The starting design was a nanobody that had no well-defined place on its target, 2-deoxy-D-gluconate 3-dehydrogenase from a bacterium of the Terrabacteria group. All structures and binding effects described here were computed, and none was measured.

Target sequence: MTRQSVVITGGGQGIGRAAALHFAERGWDCVLVGRTADKLEAVAVEVADRGGTAHVIPLDVTDLHAVASLRTRITRADCLINSAGESLIKPISDTTPDDWERILNTNLRAPYFVIQALLPALLESDNPSVLNIGSKTTFGGYPEVSAYTASKTGLLGLTRALAAELRPQGVRVVLLAPGPADTPMRWAATPDYDPKLLVQPNTIAEALFWLATLPHTVTTSEFLLQSTWFES

Starting nanobody: QVQLVESGGGLVQAGGSLRLSCAASGSFSSNYIKGWYRQAPGKQRELVATINSRGRTLYADSVKGRFTISRDNAKNTVYLQMNSLKPEDTAVYYCRHGFIEIDVGKSYWGQGTQVTVSS

Folding the sequences together gives this model.
């Protein structure tokens, strides 16, 4: 019996790491994609400690030539998690064209072309899923995150369009939007924030696994996960 | 940019009270989480109290029941009422405006105000 597999961008830390560990504990093989080989290799060791298998692909998801090469490097996948992302917090008056390009290329363009490259591999699965990590910013208005919000709102639109387009081929396409979570992205931005107020990465990983293992006739489109402390 | 100025620190006897104020200038956002942190000599900075954009509060266990955080949005000011002060409360107190109640964030810090509680 062929083991199920998950491809995770941003698999070296945060939500991506938690997903890798959670899927591995449940018998899935992991393919970890990210820029930092040492972080990916550390997660692969943790996966092995849990009895799983992880393959490491050091790759910058903004390098479109490298992304295109995934088509021949990954020939079967049951789930793709687009978890690679960057934050950008700047007033509109201070946001540079380079800032804009960097945030859009990482958070929006990369998921598009990663999905494109892996679509043949996903179509080899009996129950393929694409799970995009969105953002609470899509659902509200928040200052100083306009470019970040544009990228994550664009990702929701992409998710919805591809869900409709790929449904006849049996591919589930869903966006999970975290609120404040206990991740390196949060810590880099607000290092003194109380982690007890944050969604734990393992809770997000549980939701991702549930989405990936829904019956092939069941889907959803998007939902928000957040700490009740931040609930409006 | 947001600039934060703390005031109201000083020397007080154990059992006494102080009220700290933190006035924000520059760009204001009601979405900022506002709070007070403190750092005693030789220790790491620790959370004292926070208040979010909807007024929900959280307190460190060591100050619960004695300290109260509040805000005045019209004055762009956050307060910390400190009652029943103990020598263990001696620290530099920092005001923080944390952006934000979403998956990304940014913090602004004041310069700090000294609180000294004598036994």
């Amino acid at each position: 019996m062929t083991r199920q597999s998950v491809v995770i961008t941003g698999g070296g830390q945060g939500i991506g790491r938690a997903a890798a560990l959670h899927f591995a504990e449940r018998g899935w093989d992991c393919v970890l994609v990210g820029r930092t080989a040492d972080k990916l290799e550390a997660v692969a060791v943790e996966v092995a400690d849990r009895g799983g298998t992880a393959h490491v692909i050091p790759l910058d998801v903004t390098d479109l030539h490298a992304v295109a090469s995934l088509r021949t490097r990954i020939t079967r996948a049951d789930c793709l998690i687009n978890s690679a992302g960057e934050s950008l917090i700047k007033p509109i008056s201070d946001t540079t064209p380079d800032d804009w390009e960097r945030i859009l290329n990482t958070n929006l363009r990369a998921p598009y072309f990663v999905i494109q490259a892996l679509l043949p591999a996903l179509l080899e699965s009996d129950n393929p899923s694409v799970l995009n990590i969105g953002s609470k910013t899509t659902f509200g208005g928040y200052p100083e995150v306009s470019a970040y919000t544009a990228s994550k709102t664009g990702l929701l639109g992409l998710t919805r369009a591809l869900a409709a387009e790929l449904r006849p081929q049996g591919v589930r396409v869903v966006l999970l939007a975290p609120g404040p979570a206990d991740t390196p992205m949060r810590w880099a931005a607000t290092p003194d924030y109380d982690p007890k107020l944050l969604v734990q990465p393992n809770t997000i990983a549980e939701a991702l696994f549930w989405l990936a293992t829904l019956p092939h006739t069941v889907t959803t489109s998007e939902f928000l996960l957040q700490s009740t402390w931040f609930e409006s | 940019q947001v600039q934060l100025v703390e005031s109201g620190g000083g020397l007080v006897q154990a059992g006494g009270s102080l009220r700290l104020s933190c006035a924000a200038s520059g760009s204001f956002s009601s979405n900022y989480i506002k709070g007070w942190y403190r750092q005693a000599p030789g220790k790491q900075r620790e959370l004292v109290a926070t208040i979010n954009s909807r007024g929900r509060t959280l307190y460190a266990d060591s100050v619960k029941g004695r300290f109260t955080i509040s805000r005045d949005n019209a004055k762009n000011t956050v307060y910390l009422q400190m009652n029943s002060l103990k020598p263990e409360d001696t620290a530099v107190y920092y005001c923080r405006h944390g952006f934000i109640e979403i998956d990304v964030g940014k913090s602004y810090w004041g310069q700090g105000t000294q609180v000294t509680v004598s036994s």

Residues are numbered sequentially along each chain, not by an antibody scheme. Each step made replacements in the template, meaning the best binder so far.

## Step 1: Four polar side chains

L58Q in CDR2, with F99N, I100T and I102T in CDR3, was predicted to be neutral. All four traded hydrophobic side chains for polar ones, but the binder had no reliable placement before or after, so there were no contacts to compare. The starting design remained the template.

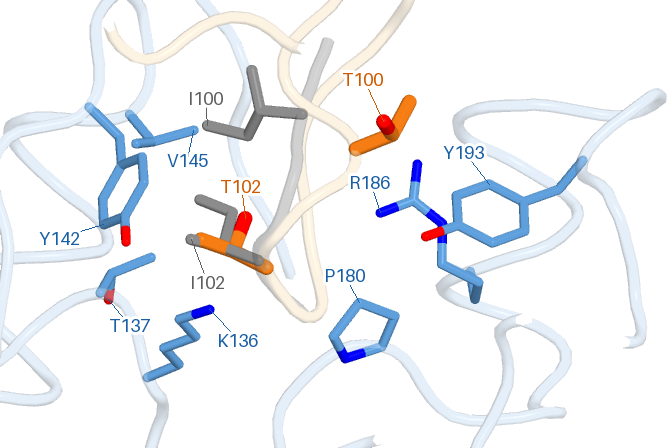
Binder replacements I102T and I100T with target T137, Y142 and R186, showing old side chains in gray, new ones in orange and target residues in blue. Dashes in these pictures mark polar contacts in a single prediction; the discussion ignores those that don't recur across predictions.

## Step 2: Small hydroxyl groups

S29T in CDR1 and R54S in CDR2 left predicted affinity essentially unchanged. Adding a methyl group at 29 and removing a long, charged side chain at 54 did not settle the binder on the target, and neither replacement was kept.

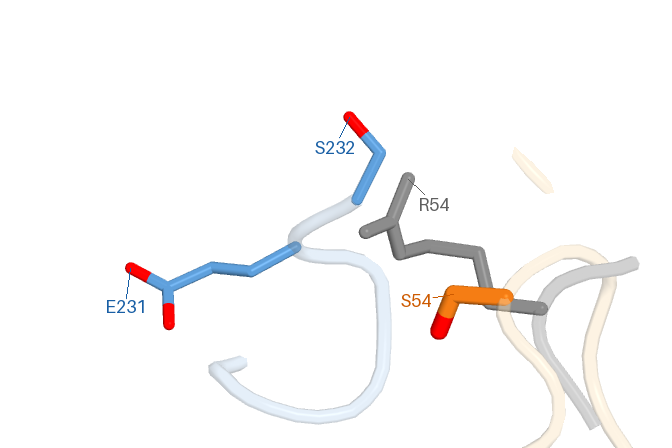
R54S with target E231 and S232.

## Step 3: Positions 29 and 54 again

S29N with R54Y produced neither a predicted gain nor a loss. The amide and the aromatic ring offered different chemistry, yet the binder's position remained uncertain. The template stayed as it was.

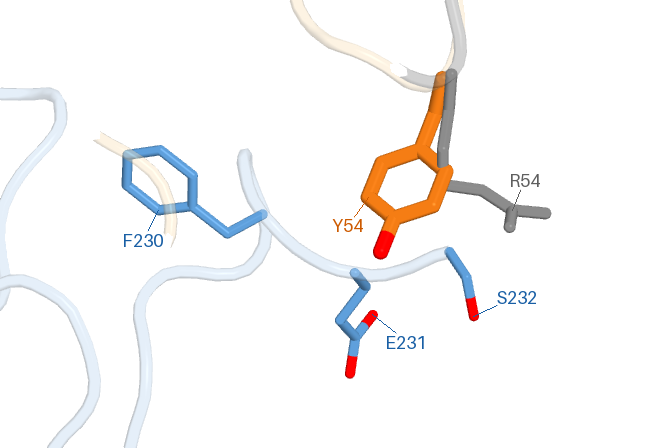
R54Y with target F230, E231 and S232.

## Step 4: Methionine and arginine

L58M in CDR2 and G105R in CDR3 ranked worse and were dropped. Replacing glycine with arginine adds bulk and restricts the backbone, but without a dependable model of either complex, the cause could not be traced.

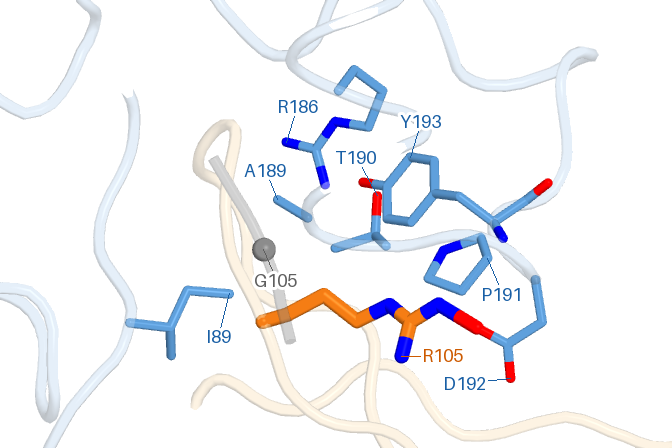
G105R with target I89, R186 and A189.

## Step 5: A shift in charge

The pair N52R in CDR2 and D103G in CDR3 was expected to hurt. Both replacements made the binder more positive, although its placement was still too uncertain to explain the result. The starting design was retained.

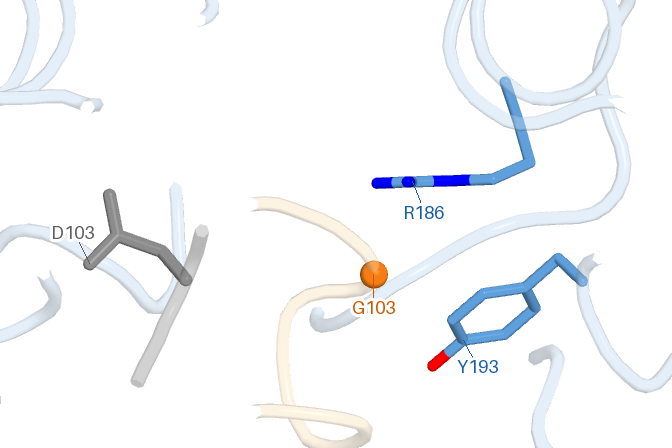
D103G with target R186 and Y193, the old binder laid onto the new pose.

## Step 6: Two isoleucines

I33D in CDR1 and I102T in CDR3 were predicted to be beneficial, and this design became the template. A defined pose now emerged. Binder T102 rested against target T137 and Y142 and hydrogen-bonded through its backbone to target R186, while binder D33 grazed target Y193 and W229.

Polar side chains may suit these hydroxyl-bearing neighbours better than isoleucine. However, I102T had also been part of the neutral first step, and neither replacement was tested alone.

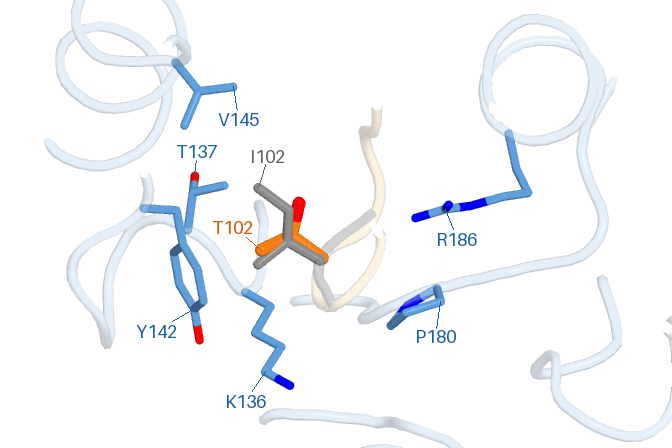
I102T with target T137, Y142 and R186.

## Step 7: Proline in CDR2 and a reworked CDR3

Predicted affinity decreased with R54P, R96Y, F99I and G105E. Binder P54 still met target S232 but lacked arginine's hydrogen bond to its backbone. Y96 lost the contact with target Y193, and I99 only brushed target I89 and P143, whereas phenylalanine had lain against Y142, P143 and V145.

Binder E105 did gain a salt bridge to target R186 and a hydrogen bond to T190. Those attractive additions apparently could not offset the losses, and the set was discarded.

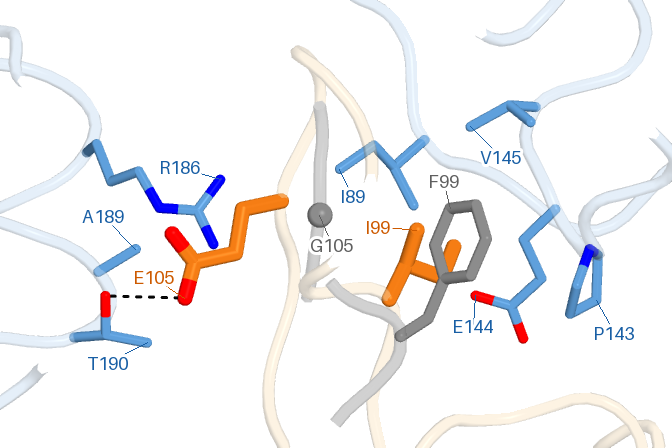
G105E and F99I with target I89, P143, R186 and T190.

## Step 8: Changes across two loops

R56G, L58E, T102V and D103E together gave a predicted loss, leaving the template unchanged. Binder G56 gave up a hydrogen bond to the backbone of target T228 and most of its contact with W229, though E58 still lay against target L197 and W229.

Binder V102 left target T137, Y142 and R186, and E103 lost aspartate's hydrogen bonds to target S135 and Y148. Valine resembles threonine in shape and glutamate matches aspartate in charge, so this loop may depend on precise polar geometry.

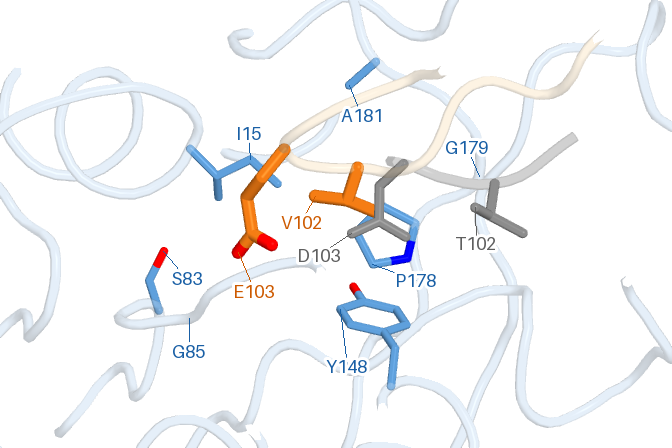
D103E and T102V with target Y148, P178 and G179, the old binder laid onto the new pose.

## Step 9: Rings at 29 and 54

With S29W and R54H, the design ranked better and became the template. Serine had only skimmed target P143, whereas binder W29 lay against both Y142 and P143. A broad indole suits such ring-shaped neighbours, which may explain part of the predicted gain. Binder H54 gave up arginine's hydrogen bond to the target S232 backbone but made contact with both E231 and S232.

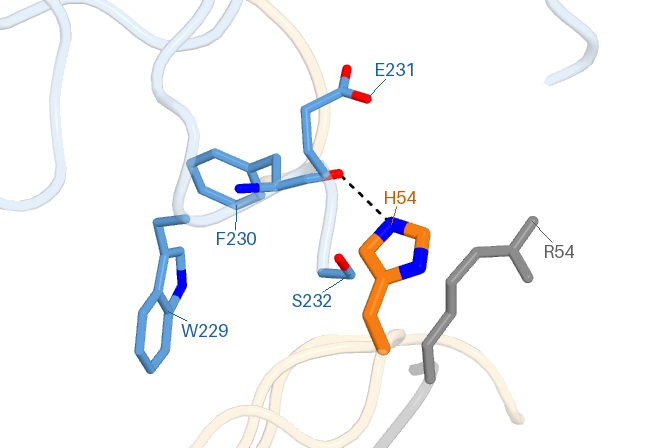
R54H with target F230, E231 and S232.

## Step 10: Two aspartates and two rings

T50D in CDR2, with R96H, I100Y and T102D in CDR3, was predicted to be deleterious. Binder D50 gained closer contact with target W229, while H96 lost a light touch on Y193. Binder Y100 met target P180 and R186 instead of isoleucine's partners T190, Y193 and F230.

Binder D102 left target T137 and Y142 for S135 and Y148, and binder D103 lost its hold on S135. This rearrangement probably cost more than binder E101's new salt bridge to target K136 returned. Nothing was carried forward.

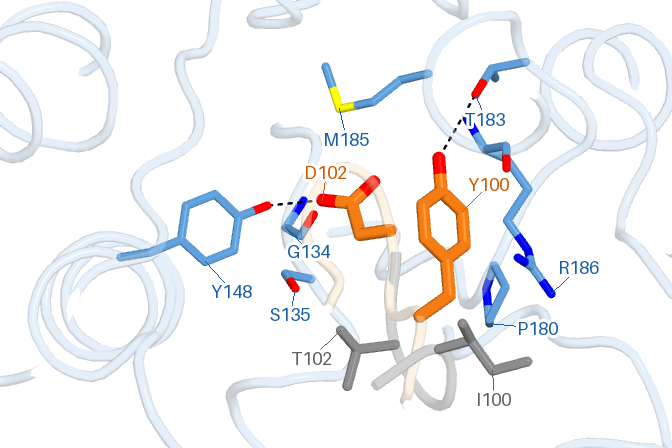
I100Y and T102D with target S135, Y148, P180 and R186.

## Step 11: Glycine and tryptophan

T57G in CDR2 and E101W in CDR3 lowered predicted affinity and were set aside. Position 57 only grazed target W229 in either form. Binder E101 had touched target F230 and hydrogen-bonded through its backbone to K136, whereas W101 spread over K136, T137, Y142 and P180. Binder T102 lost T137 and Y142, suggesting that the large ring displaced its neighbour.

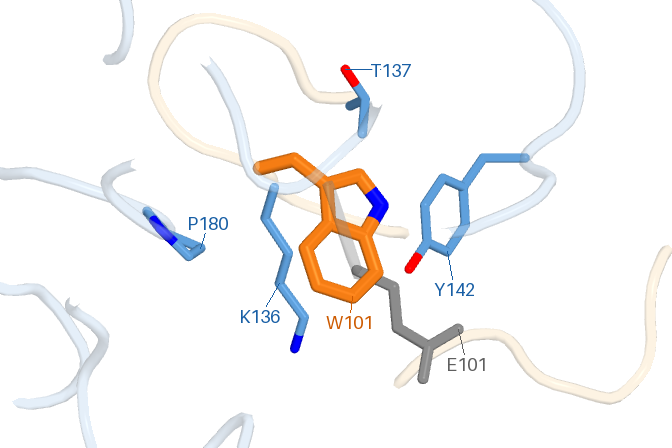
E101W with target K136, T137, Y142 and P180, the old binder laid onto the new pose.

## Step 12: Two arginines

The design carrying R56T and R96V ranked worse, so the template stood. Binder T56 kept contact with target W229 but lost the hydrogen bond to the T228 backbone, and V96 no longer reached target Y193. Short, branched side chains may lack the reach these positions need.

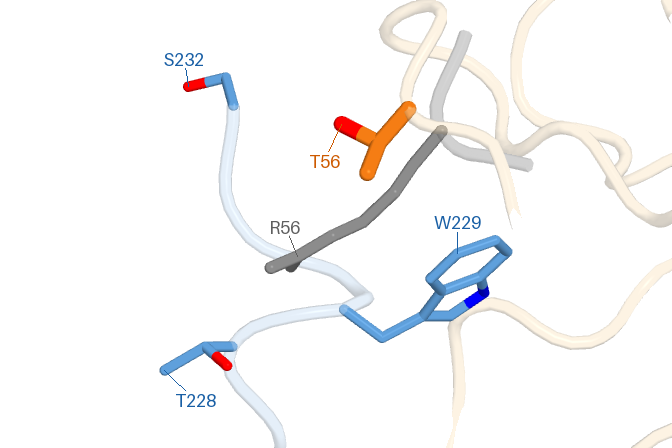
R56T with target T228, W229 and S232.

## Step 13: Four hydrophobic side chains

D33I, H54V, R56F and G105W caused a large predicted loss and were rejected. The binder no longer had a trustworthy pose. In the template, binder D33 had hydrogen-bonded to target Y193, H54 had met E231 and S232, and R56 had bonded to the T228 backbone. The new side chains could not form such bonds, and tryptophan may have crowded glycine's place beside target I89, R186 and A189.

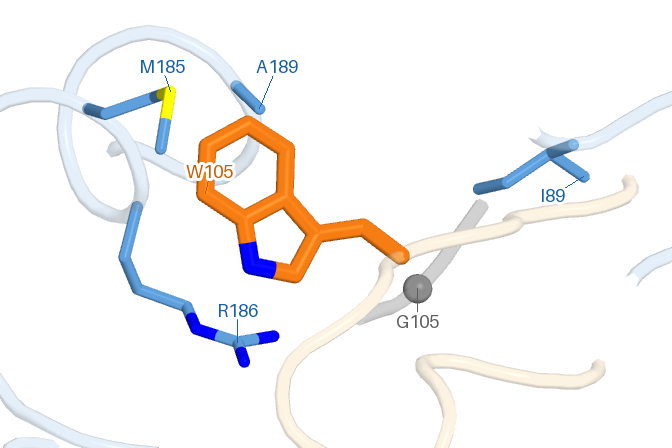
G105W with target I89, R186 and A189.

## Step 14: Smaller side chains

Predicted affinity increased with S53G, R56K, F99V and I100V, giving a new template. Position 53 stayed clear of the target. Binder K56 lost the bond to target T228 and only grazed W229, while V99 kept just a light touch on P143. Binder V100 retained its backbone bond to target R186 but now rested against V145.

These contacts hardly explain the predicted gain. Smaller side chains may have let the binder reseat, since its Y32 now met target Y142, D33 hydrogen-bonded to W229, and framework Y37 bonded to the P191 backbone.

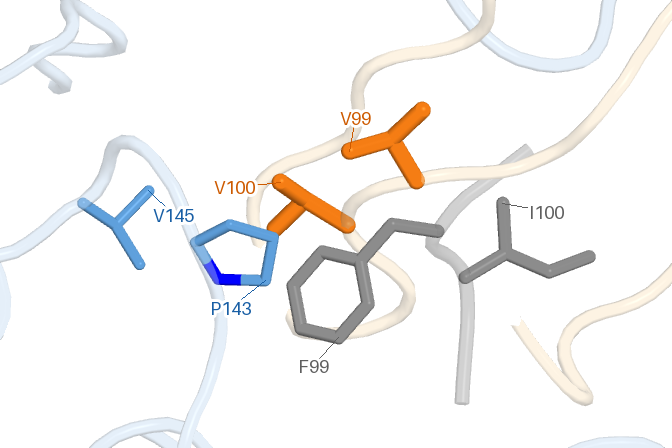
I100V and F99V with target P143 and V145, the old binder laid onto the new pose.

## Step 15: The middle of CDR3

V100P, E101D, V104L and G105I were expected to hurt severely, and none was kept. The binder again lost its defined placement. In the template, the backbones of binder V100 and V104 had bonded to target R186, and that of E101 to K136. V104 had also nestled among target S87, I89, Y148 and M185, with G105 lightly touching the surface alongside.

Proline constrains the backbone and lacks an amide hydrogen, while leucine and isoleucine add bulk here. Any of these could have disrupted a closely fitted loop.

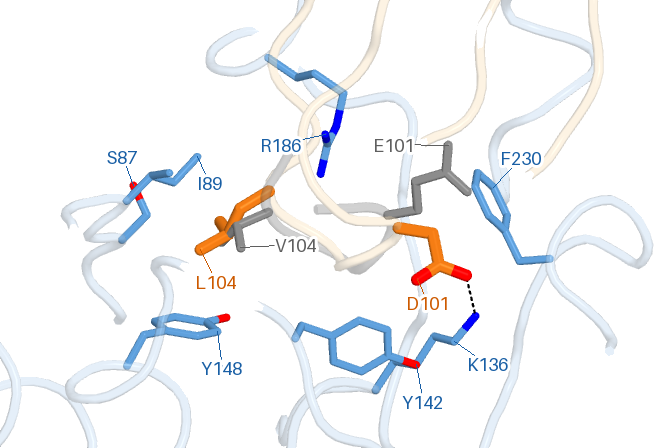
V104L and E101D with target I89, K136, Y148 and R186.

## Step 16: Two leucines

R96L with V99L was predicted to be deleterious, and the template was retained. Binder L96 lost arginine's hydrogen bond to target Y193, while L99 only brushed P143 and V145. Framework contacts with target P191 and D192 also disappeared. Every design that replaced R96 had ranked worse, which suggests that arginine helped, although it was never replaced alone.

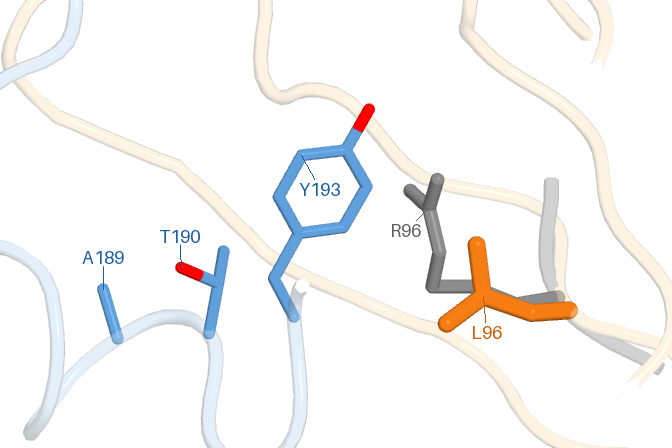
R96L with target A189, T190 and Y193.

## Step 17: Positions 31 and 99

N31I in CDR1 with V99L gave a predicted gain and was carried forward. Asparagine had made no lasting contact, but binder I31 lay against target Y142 and P143. Binder L99 went from valine's light touch on P143 to resting against Y142, and W29 gained target P143 and E144, though D33 lost its bond to W229.

Hydrophobic side chains plausibly covered these target rings better. Because V99L had also appeared in the previous step's predicted loss, its value could not be separated from that of its partners.

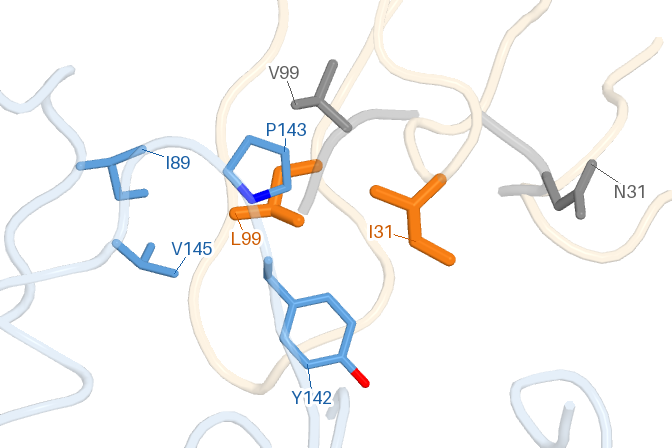
V99L and N31I with target Y142, P143 and V145.

## What the target wants

The design from step 17 was the best overall, ranking far better than the start, with a confidently predicted interface. It carried S29W, N31I, I33D, S53G, R54H, R56K, F99L, I100V and I102T.

Final nanobody: QVQLVESGGGLVQAGGSLRLSCAASGSFWSIYDKGWYRQAPGKQRELVATINGHGKTLYADSVKGRFTISRDNAKNTVYLQMNSLKPEDTAVYYCRHGLVETDVGKSYWGQGTQVTVSS

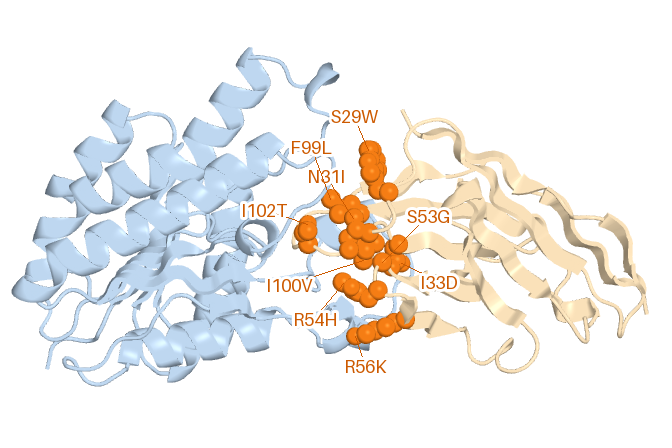
The final complex, with the target in pale blue, the binder in pale orange and side chains that differ from the start as orange spheres.

The predictions favored a closely fitted CDR3 whose backbone at 100, 102 and 104 bonded to target R186. Its side chains were mostly compact: valine at 100 against target T190, Y193 and F230, threonine at 102 against T137 and Y142, aspartate at 103 bonding to S135 and Y148, and valine at 104 beside I89 and M185. Binder E101 supplied a salt bridge to target K136.

Around this loop, they favored hydrophobic side chains at binder 29, 31 and 99 over target Y142 and P143, and aspartate at 33 to bond with Y193. Hydrogen-bond donors at binder 52, 54 and 56 suited the target backbone from T228 to E231, with binder L58 against W229.

The predictions disfavored designs that replaced binder R96 or G105, put proline at 100 or large rings at 100 or 101, altered T102 or D103, or made 33, 54 and 56 hydrophobic together. Since replacements always came in groups, these warnings apply most firmly to the combinations tried.